Side-chain substitutions in a minibinder for Wolbachia 5-formyltetrahydrofolate cyclo-ligase

The binder covers a surface of Wolbachia 5-formyltetrahydrofolate cyclo-ligase made of an exposed strand, neighboring helices and a charged C-terminal tail.

Target sequence: MFKDTKQHKEELRKQYRTIRRDIDESYAANSLINLFSQSLSYVKGKTIAAYIPIDGGEINVVPLMHHLLDLDYKVAVPNKNKLLKFEEWNKADEDIIPDTIITPIVAFDDHFNRLGFGGGWYDTMIKKLRPLGKIFIGVAYEKQYCKNLPVEKHDQKLDIIITEMCVRCRSGLLKKVDRKE

Starting binder, 64 residues: MSERAKRIARRFAERFLARGLDVYVYVLPNDDDDDDDDYNFRFVLGPAARRRPQFSGYTPYPIR

In silico complex, binder last:
Amino acid sequence: MFKDTKQHKEELRKQYRTIRRDIDESYAANSLINLFSQSLSYVKGKTIAAYIPIDGGEINVVPLMHHLLDLDYKVAVPNKNKLLKFEEWNKADEDIIPDTIITPIVAFDDHFNRLGFGGGWYDTMIKKLRPLGKIFIGVAYEKQYCKNLPVEKHDQKLDIIITEMCVRCRSGLLKKVDRKE
Amino acid sequence: MSERAKRIARRFAERFLARGLDVYVYVLPNDDDDDDDDYNFRFVLGPAARRRPQFSGYTPYPIR
């Protein structure tokens, strides 16, 4: 018998793709970039990985990626063919190791769970890279909130979620990021 | 909420305040692991913070 959780996730993906497409981005996109920029003290390192949007329910982070370049960050994207490998955005074939990874979200909840595209790529990345000190930040619009996401055993939580209205953090992460205070 | 968690919430909220952003902090204990030092924080920023919105399951922790 297949797990009811997988069917529930697919129904939510359909629902939240519809919600996402109905969001008026003209105001919210600029607000998200502003709040992300005000949260840069929580960003580890000077190399940030983002993602190439595929219009699968996630936000379009390309304007944020350009903003990060203007602030002298290196911006990376996942290598399409090599799990856990990243390359510099718009510069062919240079392997790069990010310190912070922006993670695509279709929906998120209060427990730092995320609903992704279903391939498990980011769950594998988080499982392997977080123990190496990497930080995973989800970005979304507030309307992509879901009160209780169905969760499977392999699903990995995010460290931080930033929307156009809020920054969501766990205290354990904040202790690690700012121990000098 | 523990005194350590209160201190962390205040310190980080004050960073947003120093940048001229209104902030309102909400706290939810993280009860899915055995680590009782973990809390979920939501920092509502800018004009939305002035409305003091209600979030089910979160406790407001005002920073003055």

All structures and binding effects here are computed, not measured. Each mutant is built from and compared with the reference, the best design so far. Substituted residues are always the binder's.

1. Phe16 in the binder's first helix rests against target Gln38 and Tyr42. In its loops, Asp37 bonds to target Ser171 and Lys175, and Tyr58 touches target Asp110. What does F16H + D37S + Y58H do? Result: Predicted binding is weaker, and the starting design remains the reference. The mutant cannot be placed reliably on the target. Losing nonpolar packing or a salt bridge could be responsible, but the substitutions cannot be separated.

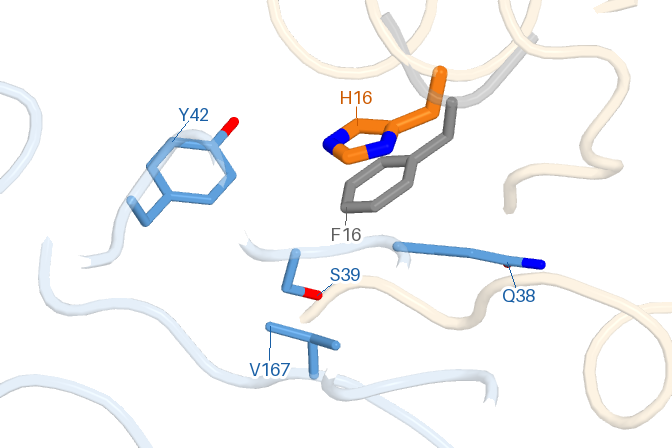
F16H near target Gln38, Ser39, Tyr42 and Val167, with the old side chain gray, the new one orange and target residues blue. In every panel, a dashed line is a polar contact in that particular model; the discussion ignores those that don't recur across predictions.

2. Tyr24, in the binder's first strand, makes no lasting contact with the target. How does Y24A fare? Result: Predicted affinity rises, and this mutant becomes the reference. Ala24 is no more engaged. Binder Tyr58 gains a hydrogen bond to target Asp110, but the contacts offer no direct explanation.

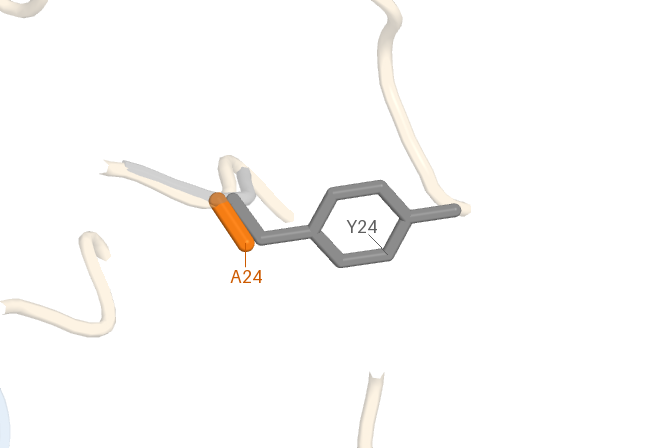
Y24A, with no target residue near enough to draw.

3. In the binder's second strand, Asn40 touches target Phe112 and Val44 touches target Cys166, while Phe41 pairs backbones with target Cys169 and lies against Ser171 and Leu174. What follows from N40R + F41Y + V44H? Result: This is a poorer predicted binder and is dropped. Those contacts persist and Arg40 adds a hydrogen bond to the target Asp110 backbone, but binder Tyr39 and Phe43 lose contacts, suggesting a less well seated strand.

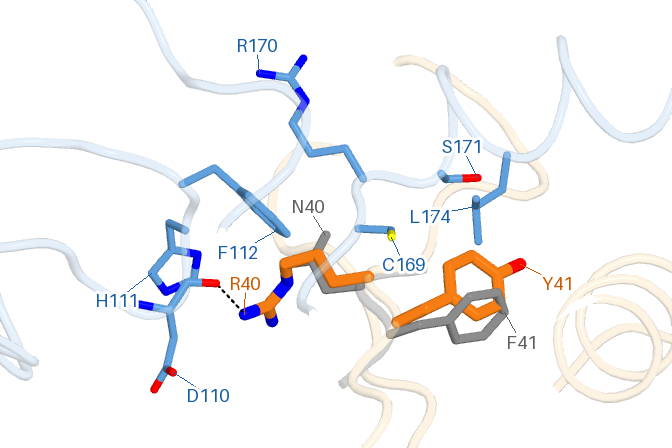
F41Y and N40R among target Asp110, Phe112, Cys169, Ser171 and Leu174.

4. Tyr39, in the same strand, hydrogen-bonds through its backbone to target Ser171. What is the effect of Y39H? Result: Predicted affinity is essentially unchanged, so the reference stays. His39 only grazes Ser171, while binder Leu28 gains packing against target Asp110, Phe112 and Arg168, perhaps compensating.

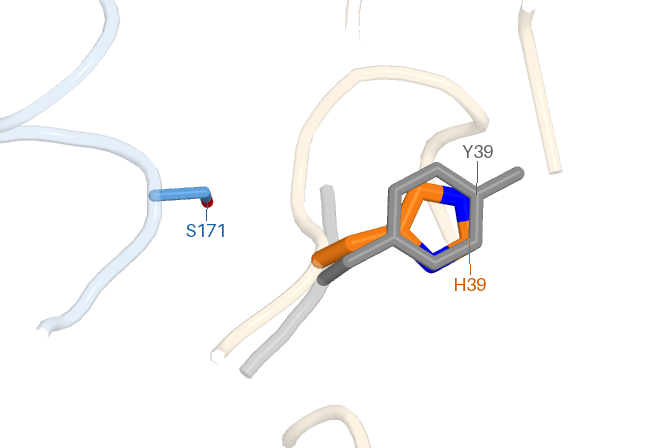
Y39H beside target Ser171.

5. Helix residue Arg15 forms a salt bridge with target Asp178. Strand residues Phe41 and Leu45 pair with the target backbone at Cys169 and Met165, the former also touching Ser171 and Leu174, the latter Leu35. How does R15L + F41Y + L45V compare? Result: Predicted binding is far stronger, and all three are carried forward. Leu15 lies against target Tyr42, Tyr41 against Leu174 and Val45 against Leu35, with strand pairing intact. Binder Arg4 now pairs with Asp178. Leucine plausibly suits the aromatic face of Tyr42, although no single substitution can be credited.

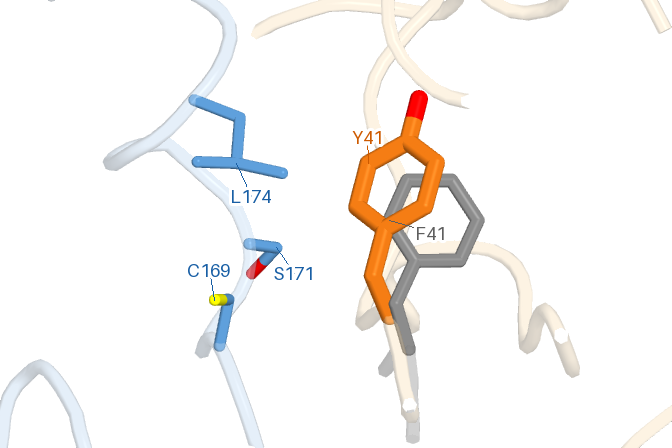
F41Y with target Cys169, Ser171 and Leu174.

6. Binder Asn40 now sits against target Ser171 and hydrogen-bonds to its backbone. What does N40R do alone? Result: It is predicted to destabilize the complex greatly, and Asn40 stays. Arginine leaves Ser171 to bond with target Asp110 and His111 and touch Phe112. These new contacts apparently cannot replace the fit of the short, neutral amide.

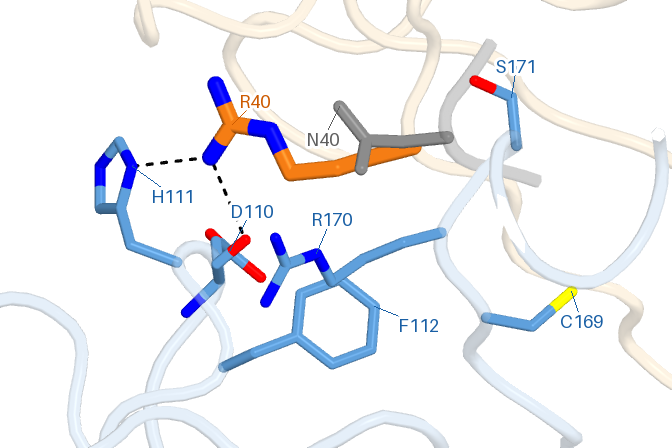
N40R with target Asp110, His111, Phe112 and Ser171.

7. Binder Leu15, Tyr41 and Val45 cover target Tyr42, Leu174 and Leu35, respectively. What happens with L15H + Y41M + V45I? Result: Predicted affinity falls sharply, leaving the reference in place. His15 keeps Tyr42 and bonds to the target Gln38 backbone, Ile45 adds target Val167, and Met41 trades Leu174 for Ser171. Losing aromatic cover over Leu174 or making position 15 more polar may be costly.

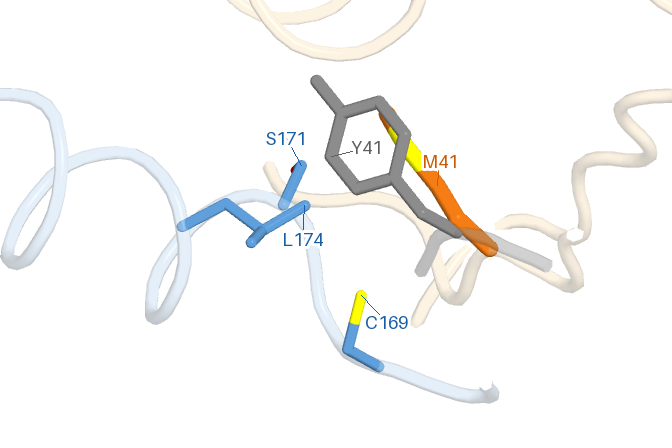
Y41M with target Cys169, Ser171 and Leu174.

8. Ala18, in the binder's first helix, has no regular partner on the target. What comes of A18R? Result: The mutant is a better predicted binder and becomes the reference. Arg18 also lacks a steady partner, though binder Arg11 gains packing against target Arg179. The contacts leave the cause unclear.

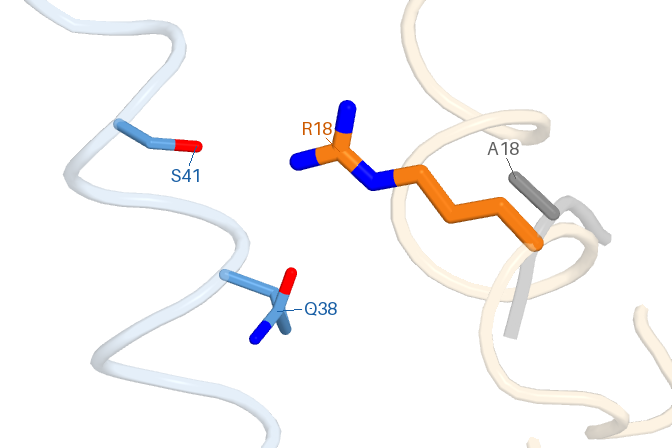
A18R near target Gln38 and Ser41.

9. Helix residue Glu14 has no consistent target contact, while loop residue Asn30 and strand residue Asn40 both meet target Ser171. How does E14A + N30D + N40R perform? Result: Predicted binding is much weaker, and none is kept. Asp30 merely brushes target Arg170, and Arg40 turns toward target Asp110, His111 and Phe112. Given mutant 6, N40R could account for much of the loss.

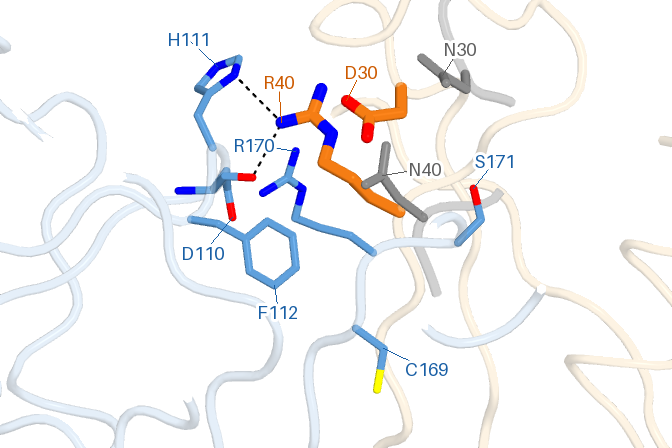
N40R and N30D around target Asp110, His111, Phe112, Arg170 and Ser171.

10. Binder Asn40 bonds to target Ser171, and Arg42 forms a salt bridge with target Asp110 while lying against the like-charged Arg168. Binder Tyr58 now has no steady contact. What does N40R + R42V + Y58F do? Result: Predicted affinity falls, and the reference holds. Arg40 again moves to target Asp110, His111 and Phe112, Val42 touches target Cys166 and Arg168, and Phe58 meets Asp110. The loss is milder than in mutant 6, so the accompanying substitutions may partly offset N40R.

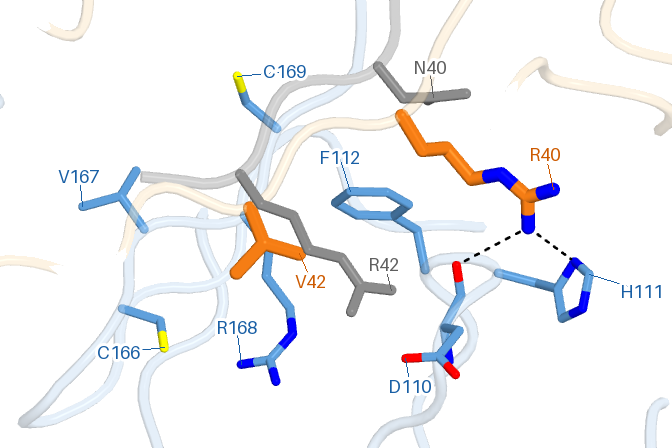
N40R and R42V with target Asp110, His111, Phe112, Cys166 and Arg168.

11. Helix residue Arg11 touches target Tyr42 and Arg179, bonds to the latter's backbone and forms a salt bridge with target Asp178. What is the effect of R11E? Result: The mutant is a far poorer predicted binder and is set aside. Glu11 loses these interactions and puts a negative charge near Asp178, probably turning attraction into repulsion.

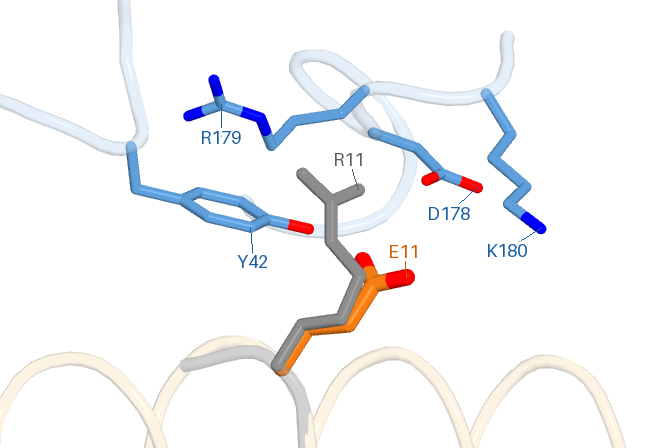
R11E near target Tyr42, Asp178, Arg179 and Lys180.

12. With Arg18 in the binder, Asn40 still bonds to the backbone of target Ser171. How does N40R fare in this setting? Result: Predicted affinity drops steeply, and asparagine is retained. Arg40 makes the same exchange as in mutant 6. Every mutant carrying it does worse, suggesting that a long cation fits poorly here, perhaps because target Arg170 is nearby.

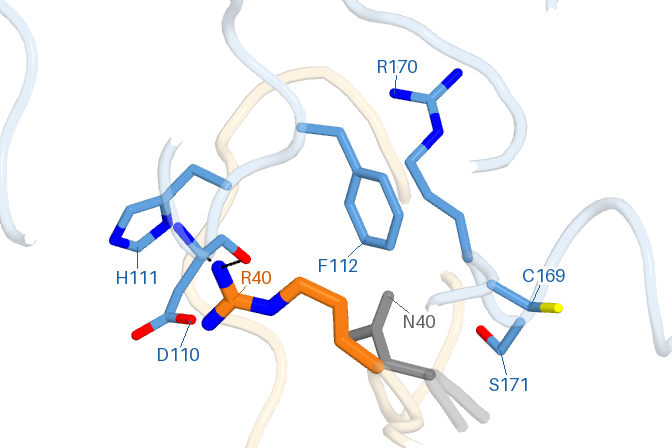
N40R amid target Asp110, His111, Phe112, Arg170 and Ser171.

13. Arg19, in the binder's first helix, leans on target Gln38. What follows from R19A? Result: Predicted binding is about the same, and the substitution is not adopted. Ala19 scarcely reaches Gln38, while binder Phe12 and Phe16 gain contacts with the target strand. The long side chain seems dispensable.

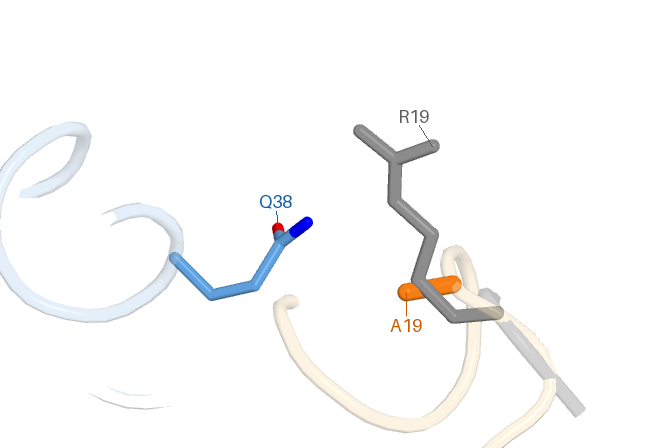
R19A beside target Gln38.

14. Binder loop residue Asn30 rests on target Ser171. What does N30D do alone? Result: It is predicted to destabilize the complex severely, so Asn30 remains. Asp30 still touches Ser171, but binder Arg11 loses its hold on target Arg179. Local contacts do not explain the loss; another negative charge might disturb this aspartate-rich loop.

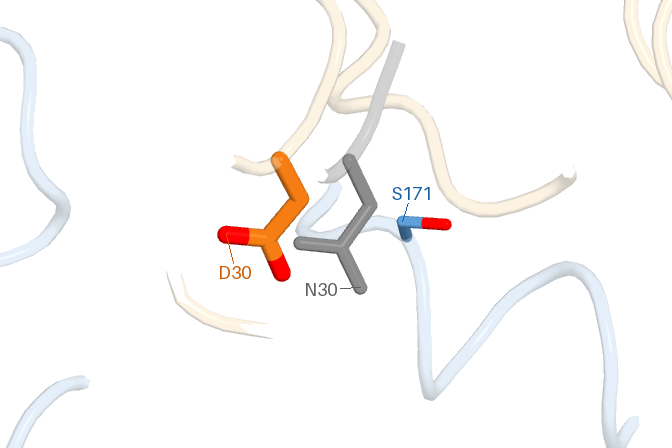
N30D beside target Ser171.

15. Arg42, midway along the binder's second strand, contacts target Asp110 and Arg168. How does R42P compare? Result: Predicted binding is far weaker, and Arg42 is kept. No reliable bound arrangement emerges. Proline lacks a backbone NH and fits strands poorly, so distortion may matter beyond the lost salt bridge; valine here preserves strand pairing in mutant 10.

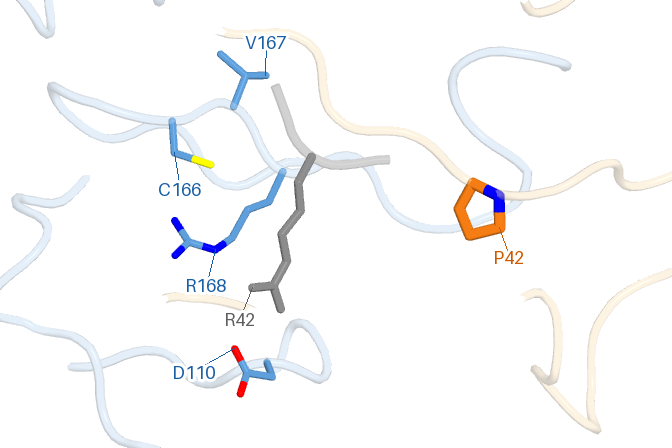
R42P laid onto the reference's pose, with target Asp110, Cys166, Val167 and Arg168.

16. Strand residue Val44 makes only glancing contact with target Met165 and Cys166. What happens with V44H? Result: Predicted affinity falls a long way, and the reference is unchanged. His44 lies against Cys166, while binder Arg11 and Leu15 lose contact with target Arg179 and Gln38, respectively. Valine favors strands, and the larger, polar histidine may shift the binder, consistent with mutant 3.

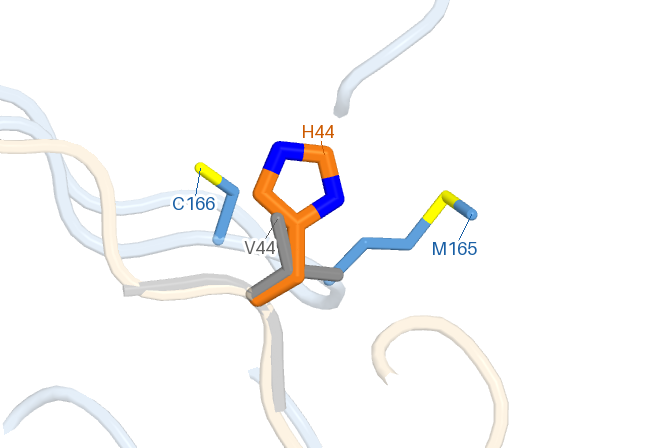
V44H with target Met165 and Cys166.

The best design overall is mutant 8, carrying R15L + A18R + Y24A + F41Y + L45V. It is a far better predicted binder than the start, with a confidently modelled interface.

Final sequence: MSERAKRIARRFAELFLRRGLDVAVYVLPNDDDDDDDDYNYRFVVGPAARRRPQFSGYTPYPIR

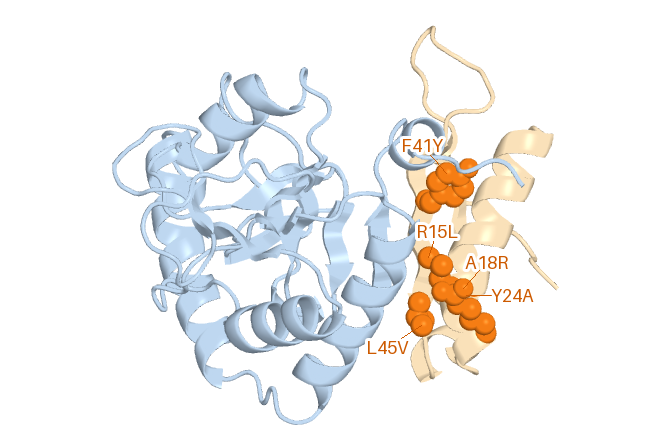
The final complex, with the target pale blue, the binder pale orange and side chains that differ from the start as orange spheres.

The predictions favor a binder strand whose backbone at positions 41, 43 and 45 pairs with target Cys169, Val167 and Met165. Aromatic side chains at 41 and 43 cover target Leu174, and valine at 45 meets Leu35. On the binder helix, nonpolar Ile8, Phe12, Leu15 and Phe16 cover the target patch around Leu35, Gln38, Tyr42 and Leu174, although Leu15, Tyr41 and Val45 are supported only as a group.

Around this core, the favored design sets Arg4, Arg7 and Arg11 against target Asp178, loop aspartates against target Lys175, and neutral Asn30 and Asn40 beside target Ser171. Binder Arg18 and Ala24 improve predicted binding without steady contacts, while positions 19 and 39 tolerate the substitutions tried. The predictions argue against negative charge at binder positions 11 or 30, arginine at 40, proline at 42 and histidine at 44.